# Changing a nanobody against an ArsR family regulator

The target was an ArsR family transcriptional regulator from Candidatus Lokiarchaeota archaeon.

Target sequence: MDNLENITASFLKLLSDPLRLSIIGYLKDNPSSISQIQEDFNLSQSYVSHQLKKLVTAGLIEYVREGKNKIAHIKNENIHKLIGIIKSYVIHLEKQKIQNIANLEKQESIEDFGNFF

Starting nanobody, numbered sequentially: QVQLAETGGGLVQPGGARTLSCAASESISSFLIMGWYRQAPGKPRELVAEIWVDVIPVYGDSLKGRFTISRDNAANTVNLQMNNLAPEDTALYYCNAVRERRGKVSDYWGQGTQVTVSS

Here is the predicted structure of the unmutated complex.
């Protein structure tokens, strides 16, 4: 029996793919067929179908039939808040990296200026 | 083209309070992050407060819990309530918004509003 750490790690591995993240974000406002996703992402049908299958199996999306087409929908809108929080934290970390580099450059400039005097 | 407009700056007495408001030309719900930075003369720009996904407020380390960020969907604004102001809070306060779409991050800034706390 998997413990919660293993189940959580498997879920995070599902989200660790940039294409799957992009598809989830796309479907927020654009429930779409496989063909629509192929066209917009410029990807093969088999590749898109494979990625969507992973998201369906994980319970993040579902298909709804509209005529002859299957339309992919986000199953639970809370996934967008979760991914948004993760992206915001990533942006937060990137801002800290930029500030830390700027601070090191200022320290080097202060040392150079001090040596000048 | 996203435009951010700050209001509410001005001169305030020490210990006073002030609310800054940032109006956006587009729905504030379209941004991943909205918030406030400030820059005092001779100092680097620093985070004051921001809201992630309209869920998580994040504050700069130096603020001692005196500031509160909130959003007003009806007015389409993000507001910064500042209490117990001191001379060290004198700065140009900037609204910031971050949008993310399909991995592309866009960063928007207002022109800033001056807050001056008399000594």
């Amino acid at each position: 029996m998997d413990n919660l750490e293993n189940i959580t790690a498997s879920f995070l591995k599902l989200l660790s793919d940039p294409l799957r993240l992009s598809i989830i974000g796309y479907l927020k406002d654009n429930p779409s067929s496989i063909s629509q996703i192929q066209e917009d992402f410029n990807l093969s049908q088999s590749y898109v179908s494979h990625q969507l299958k992973k998201l369906v199996t994980a319970g993040l999306i579902e298909y709804v039939r509209e005529g002859k087409n299957k339309i992919a929908h986000i199953k639970n809108e809370n996934i967008h808040k979760l991914i948004g929080i993760i992206k915001s934290y990533v942006i937060h970390l990137e801002k800290q990296k930029i500030q830390n580099i700027a601070n090191l450059e200022k320290q080097e400039s202060i040392e150079d200026f001090g040596n000048f005097f | 083209q996203v435009q951010l407009a700050e209001t509410g700056g001005g001169l305030v007495q020490p210990g006073g309070a002030r609310t800054l408001s940032c109006a956006a030309s587009e729905s504030i719900s379209s941004f991943l992050i909205m918030g406030w930075y400030r820059q005092a003369p001779g100092k680097p720009r620093e985070l004051v407060a921001e809201i992630w996904v309209d869920v998580i407020p994040v504050y700069g380390d130096s603020l001692k819990g005196r500031f509160t960020i909130s959003r007003d969907n009806a007015a389409n604004t993000v507001n910064l309530q500042m209490n117990n102001l001191a001379p060290e809070d004198t700065a140009l306060y900037y609204c910031n918004a971050v949008r993310e779409r399909r991995g592309k991050v866009s960063d928007y800034w207002g022109q800033g509003t001056q807050v001056t706390v008399s000594s």

All structures and binding effects here came from computation, not measurement.

## p.Glu50Asp, p.Asp54Glu and p.Arg102Tyr

In the binder's CDR2, Glu50 formed a salt bridge with target Lys95, while Asp54 had no stable partner. In CDR3, Arg102 grazed target Asp40.

With these changes, engagement was predicted to be severely impaired, so the starting design remained the baseline. No reliable bound structure emerged. Aspartate is one carbon shorter than glutamate and may have reached the lysine less comfortably.

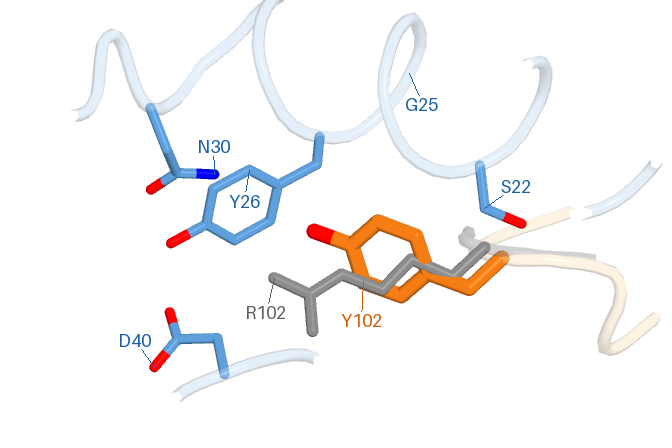
The p.Arg102Tyr change, old side chain in gray and new in orange, with target Ser22, Tyr26 and Asp40 in blue. Each close-up shows one of several predicted models, with close polar atoms joined by dashes; some don't hold up in repeat predictions, and the text doesn't count them.

## p.Val53Pro, p.Val98Ile and p.Glu100Asp

The binder's Val53, in CDR2, rested against target Lys81, Gly84 and Ile85. In CDR3, Val98 brushed target Ile91 and Lys95, and Glu100 made a salt bridge with target Lys87.

Against the baseline, this variant lost on predicted affinity. Its position on the target was uncertain, leaving no contacts to explain the loss.

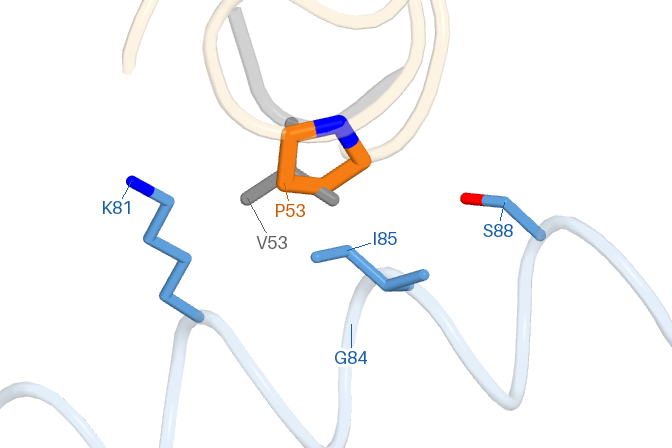
The p.Val53Pro change beside target Lys81, Gly84 and Ile85.

## p.Val53Pro, p.Asp54Glu and p.Arg102Tyr

Of these binder residues, only Val53 sat firmly on the target, along the helix around Gly84. Asp54 was unpartnered and Arg102 made only glancing contact.

Predicted binding placed the variant far below the baseline. No dependable complex was found, so the cause remained unclear.

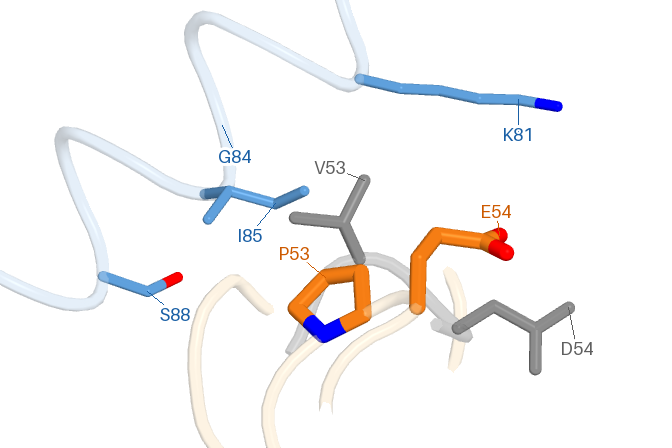
The p.Val53Pro and p.Asp54Glu changes near target Lys81, Gly84 and Ile85.

## p.Asp54Glu, p.Val98Ile and p.Asp107Met

Neither Asp54 nor Asp107, in the binder's CDR3, touched the target consistently, and Val98 only skimmed target Ile91 and Lys95.

These changes left predicted binding about as it was and were not kept. The larger Ile98 settled against target Ile91, and Met107 met target Phe113. Framework residues Tyr37 and Trp109 gained contacts with target Ile110 and Glu111, respectively, but binder Val105 lost its contact with target Ile91. The gains and losses may have cancelled out.

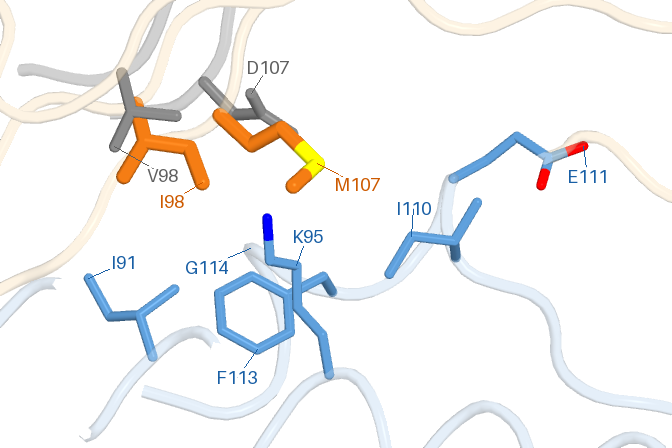
The p.Asp107Met and p.Val98Ile changes with target Ile91, Lys95 and Phe113.

## p.Val53Pro, p.Ile56Val and p.Val98Ile

The binder's Val53 and Ile56, both in CDR2, leaned on target Ile85, while Val98 just reached target Ile91.

Had these changes been adopted, the target was expected to be held more weakly. The variant could not be placed with confidence. Trimming residue 56 might have reduced the nonpolar cover over target Ile85, though that change was not tested alone.

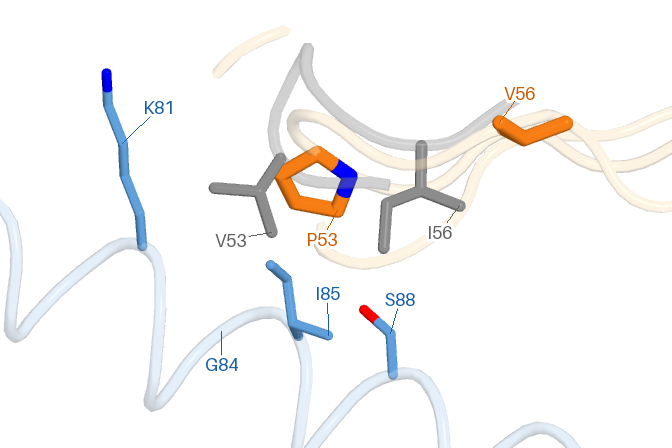
The p.Val53Pro and p.Ile56Val changes around target Gly84 and Ile85.

## p.Trp52Leu, p.Asn96Gln and p.Arg102Val

Trp52, in the binder's CDR2, lay across target Ser88, Tyr89 and His92. In CDR3, Asn96 and Arg102 lightly touched target Lys95 and Asp40, respectively.

With this set, modelled engagement was greatly impaired relative to the baseline, and no convincing binding mode appeared. Leucine is hydrophobic, but it probably could not replace the broad, flat ring system of tryptophan.

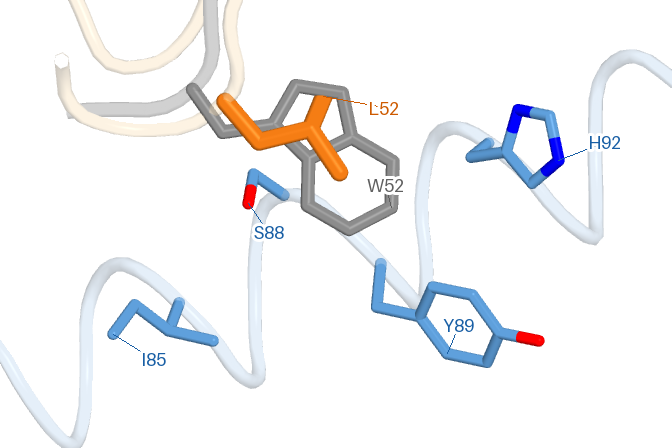
The p.Trp52Leu change facing target Ser88, Tyr89 and His92.

## p.Glu50Asp and p.Asp54Glu

Both changes preserved charge while altering length. Binder Glu50 had paired with target Lys95, whereas Asp54 had no lasting contact.

Against the baseline, the variant lost heavily on predicted affinity, and its placement was unreliable. Because p.Asp54Glu had already appeared in a variant that tied, shortening residue 50 was the likelier cause.

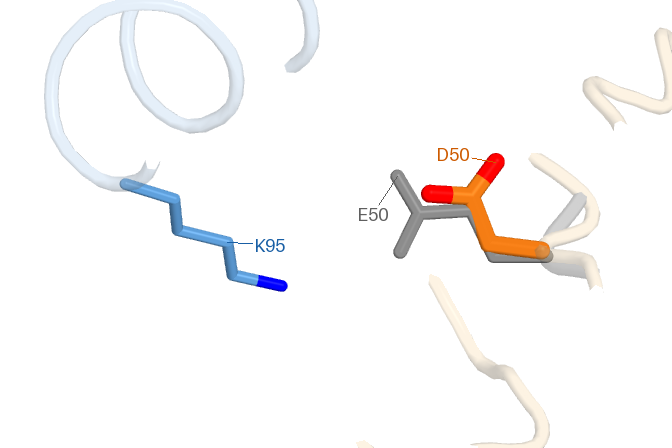
The p.Glu50Asp change near target Lys95, with the variant overlaid on the earlier design's pose.

## p.Trp52Phe, p.Asn96Tyr and p.Val105Phe

Binder Trp52 covered target Ser88, Tyr89 and His92, and Asn96 grazed target Lys95. Val105, in CDR3, rested on target Ile91.

The predictions put this variant below the baseline, without a trustworthy complex. Phenylalanine may have covered too little of the target helix, or the added rings at 96 and 105 may have crowded the interface.

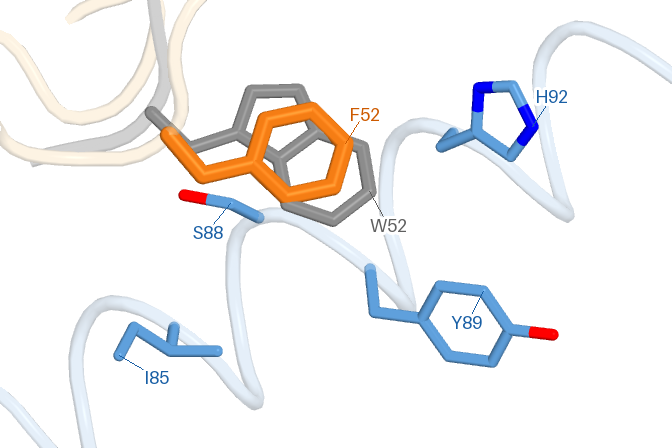
The p.Trp52Phe change alongside target Ser88, Tyr89 and His92.

## p.Ser29Asn, p.Glu100Asp and p.Asp107Glu

The binder's Ser29, in CDR1, and Asp107 had no regular partners. Glu100 lay against target Lys87 and paired with its charge.

Together the changes strengthened predicted binding, and all three entered the baseline. Asp100 kept both interactions with target Lys87, while Asn29 remained unengaged. The longer Glu107 formed a salt bridge with target Lys95, and binder Glu50 lost its own. The new pairing may have been more favorable, but a swap of partners did not clearly explain the gain.

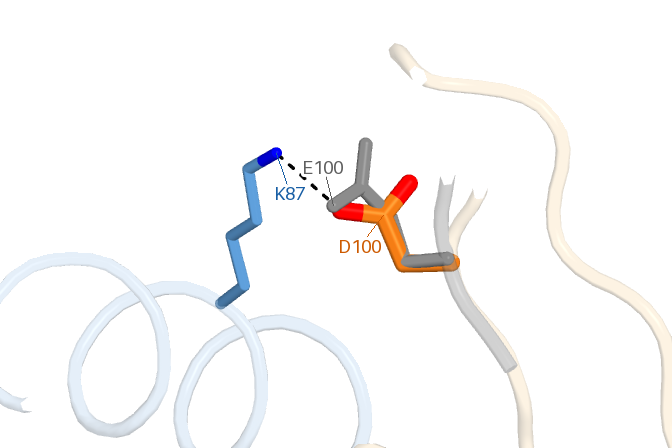
The p.Glu100Asp change next to target Lys87.

## p.Leu32Val and p.Ile56Phe

Leu32, in the binder's CDR1, nestled against target Gly84 and Lys87, and Ile56 contacted target Ile85.

Adopting this pair was predicted to loosen the hold on the target, so the baseline stood. Val32 traded the old packing for a backbone hydrogen bond with target Ser88, and Phe56 found no stable contact. The hydrogen bond apparently did not repay the loss of close nonpolar fit.

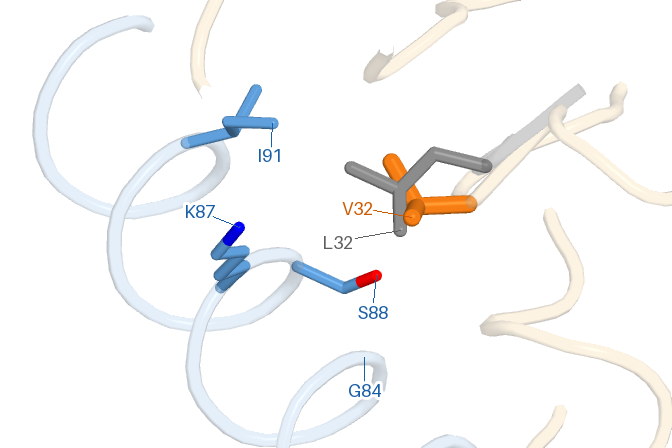
The p.Leu32Val change among target Gly84, Lys87 and Ser88.

## p.Val98Ile, p.Arg102Tyr and p.Glu107Met

In this baseline, binder Val98 skimmed target Ile91, Arg102 lay on target Tyr26, and Glu107 paired with target Lys95.

With these changes, predicted engagement was enhanced, and the variant became the baseline. Ile98 packed against target Ile91 and Met107 against target Phe113. Tyr102 spread over target Ser22, Gly25 and Tyr26, making a backbone hydrogen bond with the serine. Elsewhere, binder Glu50 regained target Lys95, Tyr37 met target Ile110, and Val105 reached target Phe117.

Broader hydrophobic and aromatic packing was the likely benefit. Ile98 and Met107 had only tied in an earlier combination, which pointed toward Tyr102, but the backgrounds differed too much to credit it alone.

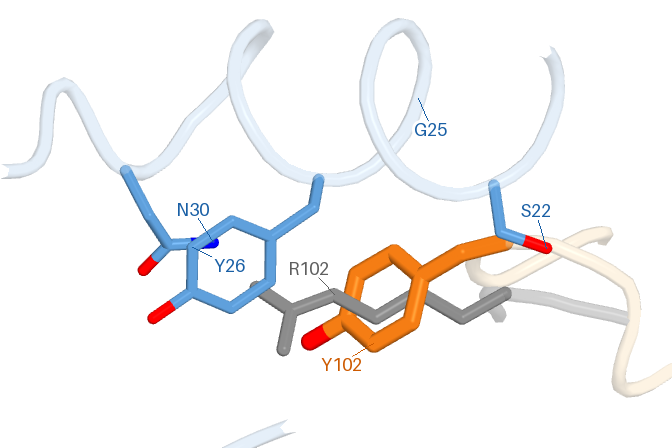
The p.Arg102Tyr change with target Ser22, Gly25, Tyr26 and Asn30.

## p.Glu50Asp, p.Val53Pro and p.Asp54Glu

Binder Glu50 bridged to target Lys95, Val53 touched target Lys81, Gly84 and Ile85, and Asp54 had no steady partner.

This variant lost to the baseline by a wide margin in predicted affinity. Asp50 kept the salt bridge, Pro53 retained only target Gly84, and Glu54 took over target Lys81 and Ile85. With so much preserved, the contacts did not explain the size of the drop.

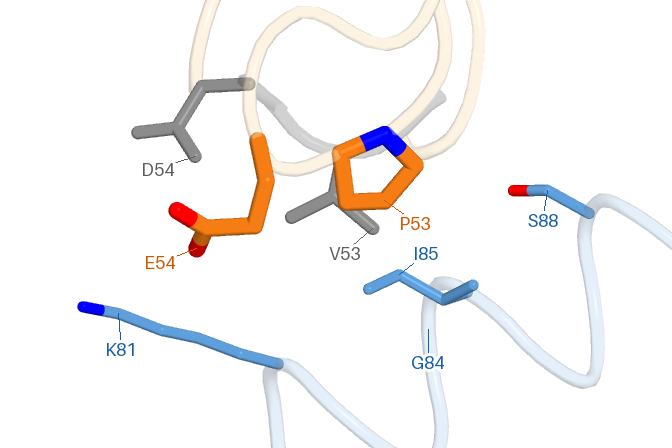
The p.Val53Pro and p.Asp54Glu changes beside target Lys81, Gly84 and Ile85.

## p.Val53Tyr, p.Asp54Asn and p.Val55Pro

In this stretch of the binder's CDR2, Val53 rested on target Lys81, Gly84 and Ile85, Asp54 was unengaged, and Val55 brushed target Lys81.

Computed binding fell below the baseline. Tyr53 kept target Lys81 and Gly84 and added a backbone hydrogen bond with target Ser88, but left Ile85. Asn54 contacted target Lys81 and Ile85, while Pro55 had no stable partner. A bulky ring and a constrained backbone may have made the loop fit the helix less well.

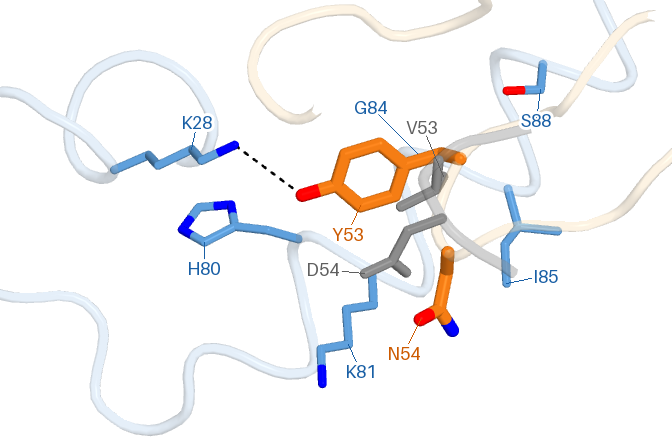
The p.Val53Tyr and p.Asp54Asn changes near target Lys81, Gly84, Ile85 and Ser88.

## p.Asp54Glu, p.Val58Thr and p.Tyr102Arg

The binder's Asp54 and Val58, in CDR2, made no consistent contacts. Tyr102 covered target Ser22, Gly25 and Tyr26.

These changes sharply weakened predicted binding relative to the baseline, and no reliable complex remained. Losing the tyrosine was a plausible cause, since a flexible, charged arginine is a poor substitute for a flat ring lying over a glycine. The other changes could also have contributed.

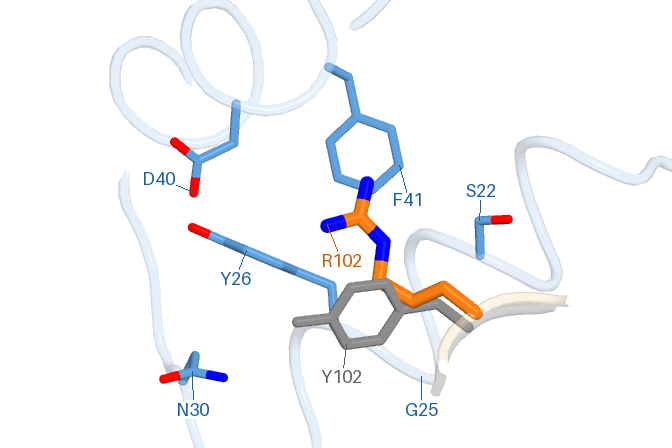
The p.Tyr102Arg change with target Ser22, Gly25, Tyr26 and Asp40.

## p.Glu50Asp and p.Asp54Glu, revisited

This pair returned on the updated baseline, where binder Glu50 paired with target Lys95 and Asp54 still lacked a partner.

Had it been adopted, the expected hold on the target would have been far weaker. The bound arrangement was again uncertain, suggesting that the added CDR3 contacts could not compensate for these CDR2 changes.

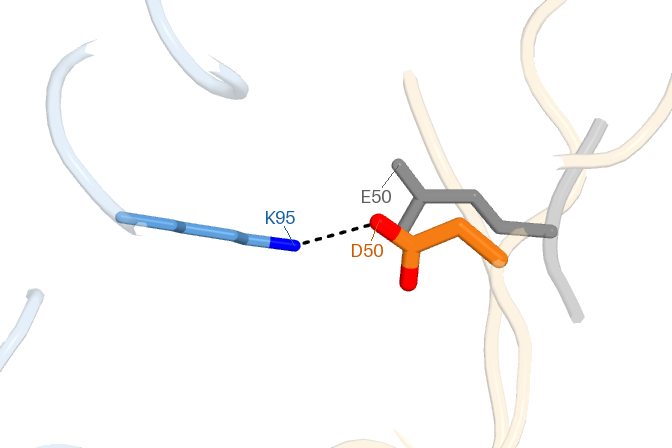
The p.Glu50Asp change opposite target Lys95.

## p.Glu50Asp and p.Val53Pro

Here binder Asp54 was left alone. Glu50 had engaged target Lys95, and Val53 had touched target Lys81, Gly84 and Ile85.

With both changes, predicted engagement was severely impaired, and the baseline stayed. Asp50 still formed the salt bridge, but Pro53 touched only target Gly84. A large loss therefore did not require p.Asp54Glu. Perhaps reaching the lysine with a shorter side chain shifted CDR2 away from its best fit.

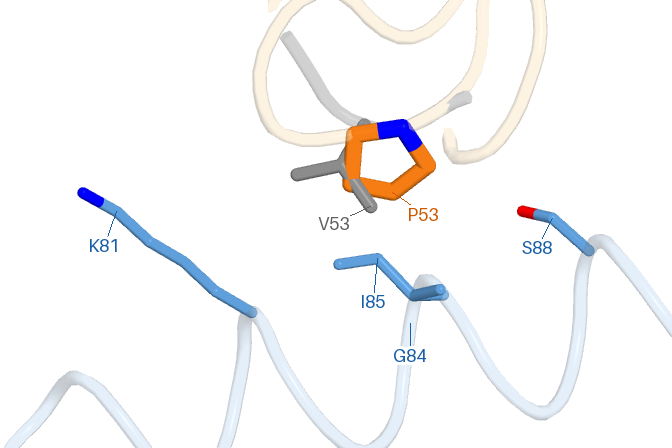
The p.Val53Pro change alongside target Lys81, Gly84 and Ile85.

## p.Val53Pro and p.Val55Asp

Binder Val53 sat against target Lys81, Gly84 and Ile85, while Val55 only just reached that lysine.

Against the baseline, this variant won on predicted affinity, and both changes were kept. Pro53 packed against target Gly84 and Ile85. Asp55 made no steady contact, but in the resulting complex binder Asp54 formed a salt bridge with target Lys81.

Proline may have set a useful loop shape while the extra negative charge favored the nearby lysine. Every earlier variant containing Pro53 had lost, so any benefit from it probably depended on the accompanying changes.

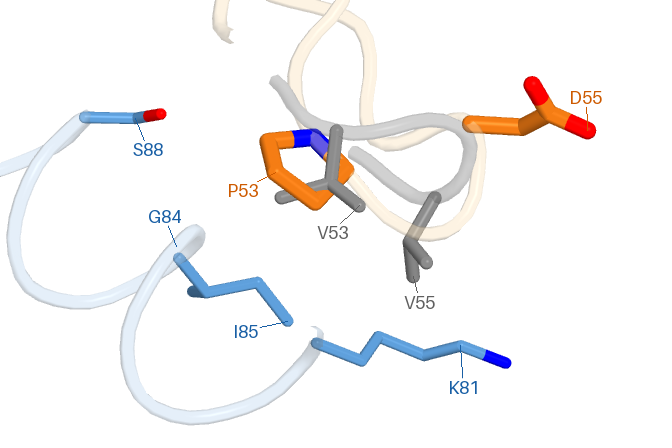
The p.Val53Pro and p.Val55Asp changes with target Lys81, Gly84 and Ile85.

## The resulting design

That variant was the best overall, with a confidently modelled interface and far better predicted binding than the start. Relative to the starting sequence, it carried p.Ser29Asn, p.Val53Pro, p.Val55Asp, p.Val98Ile, p.Glu100Asp, p.Arg102Tyr and p.Asp107Met.

Final sequence: QVQLAETGGGLVQPGGARTLSCAASESINSFLIMGWYRQAPGKPRELVAEIWPDDIPVYGDSLKGRFTISRDNAANTVNLQMNNLAPEDTALYYCNAIRDRYGKVSMYWGQGTQVTVSS

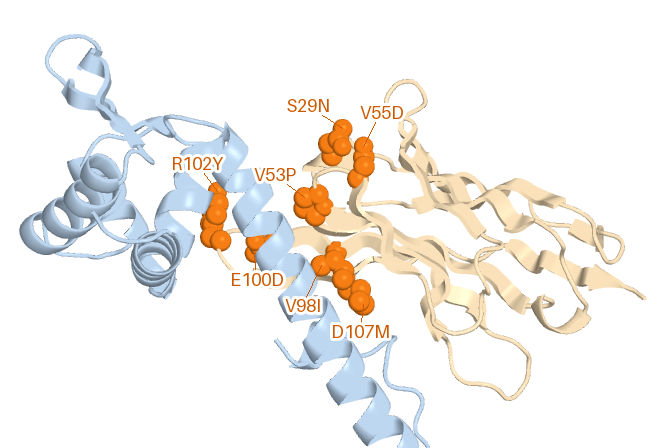
The whole final complex, with the target pale blue, the binder pale orange and side chains that differ from the start as orange spheres.

## What this target wants from a binder

The predictions favored close packing along the target's helical surface from Lys81 to Lys95. The binder supplied aliphatic side chains at Leu32, Ile33, Ile56 and Ile98, a broad aromatic at Trp52, and a compact residue at 53, where proline did well only alongside Asp55. Acidic groups complemented the lysines: binder Glu50, Asp54 and Asp100 paired with target Lys95, Lys81 and Lys87, respectively.

Beyond that core, the favored designs placed Tyr102 on the target patch around Gly25, and hydrophobic Val105 and Met107 on target Phe117 and Phe113. Framework residues Tyr37, Arg45 and Trp109 added support at target Ile110 and Glu111.

The clearest change to avoid was p.Glu50Asp, which always accompanied a large predicted loss, even when its salt bridge survived. Variants that shrank Trp52, replaced Leu32 or Ile56, put tyrosine at 53 or removed Tyr102 were also disfavored. Because changes always came in groups, these preferences remained inferences about the individual positions.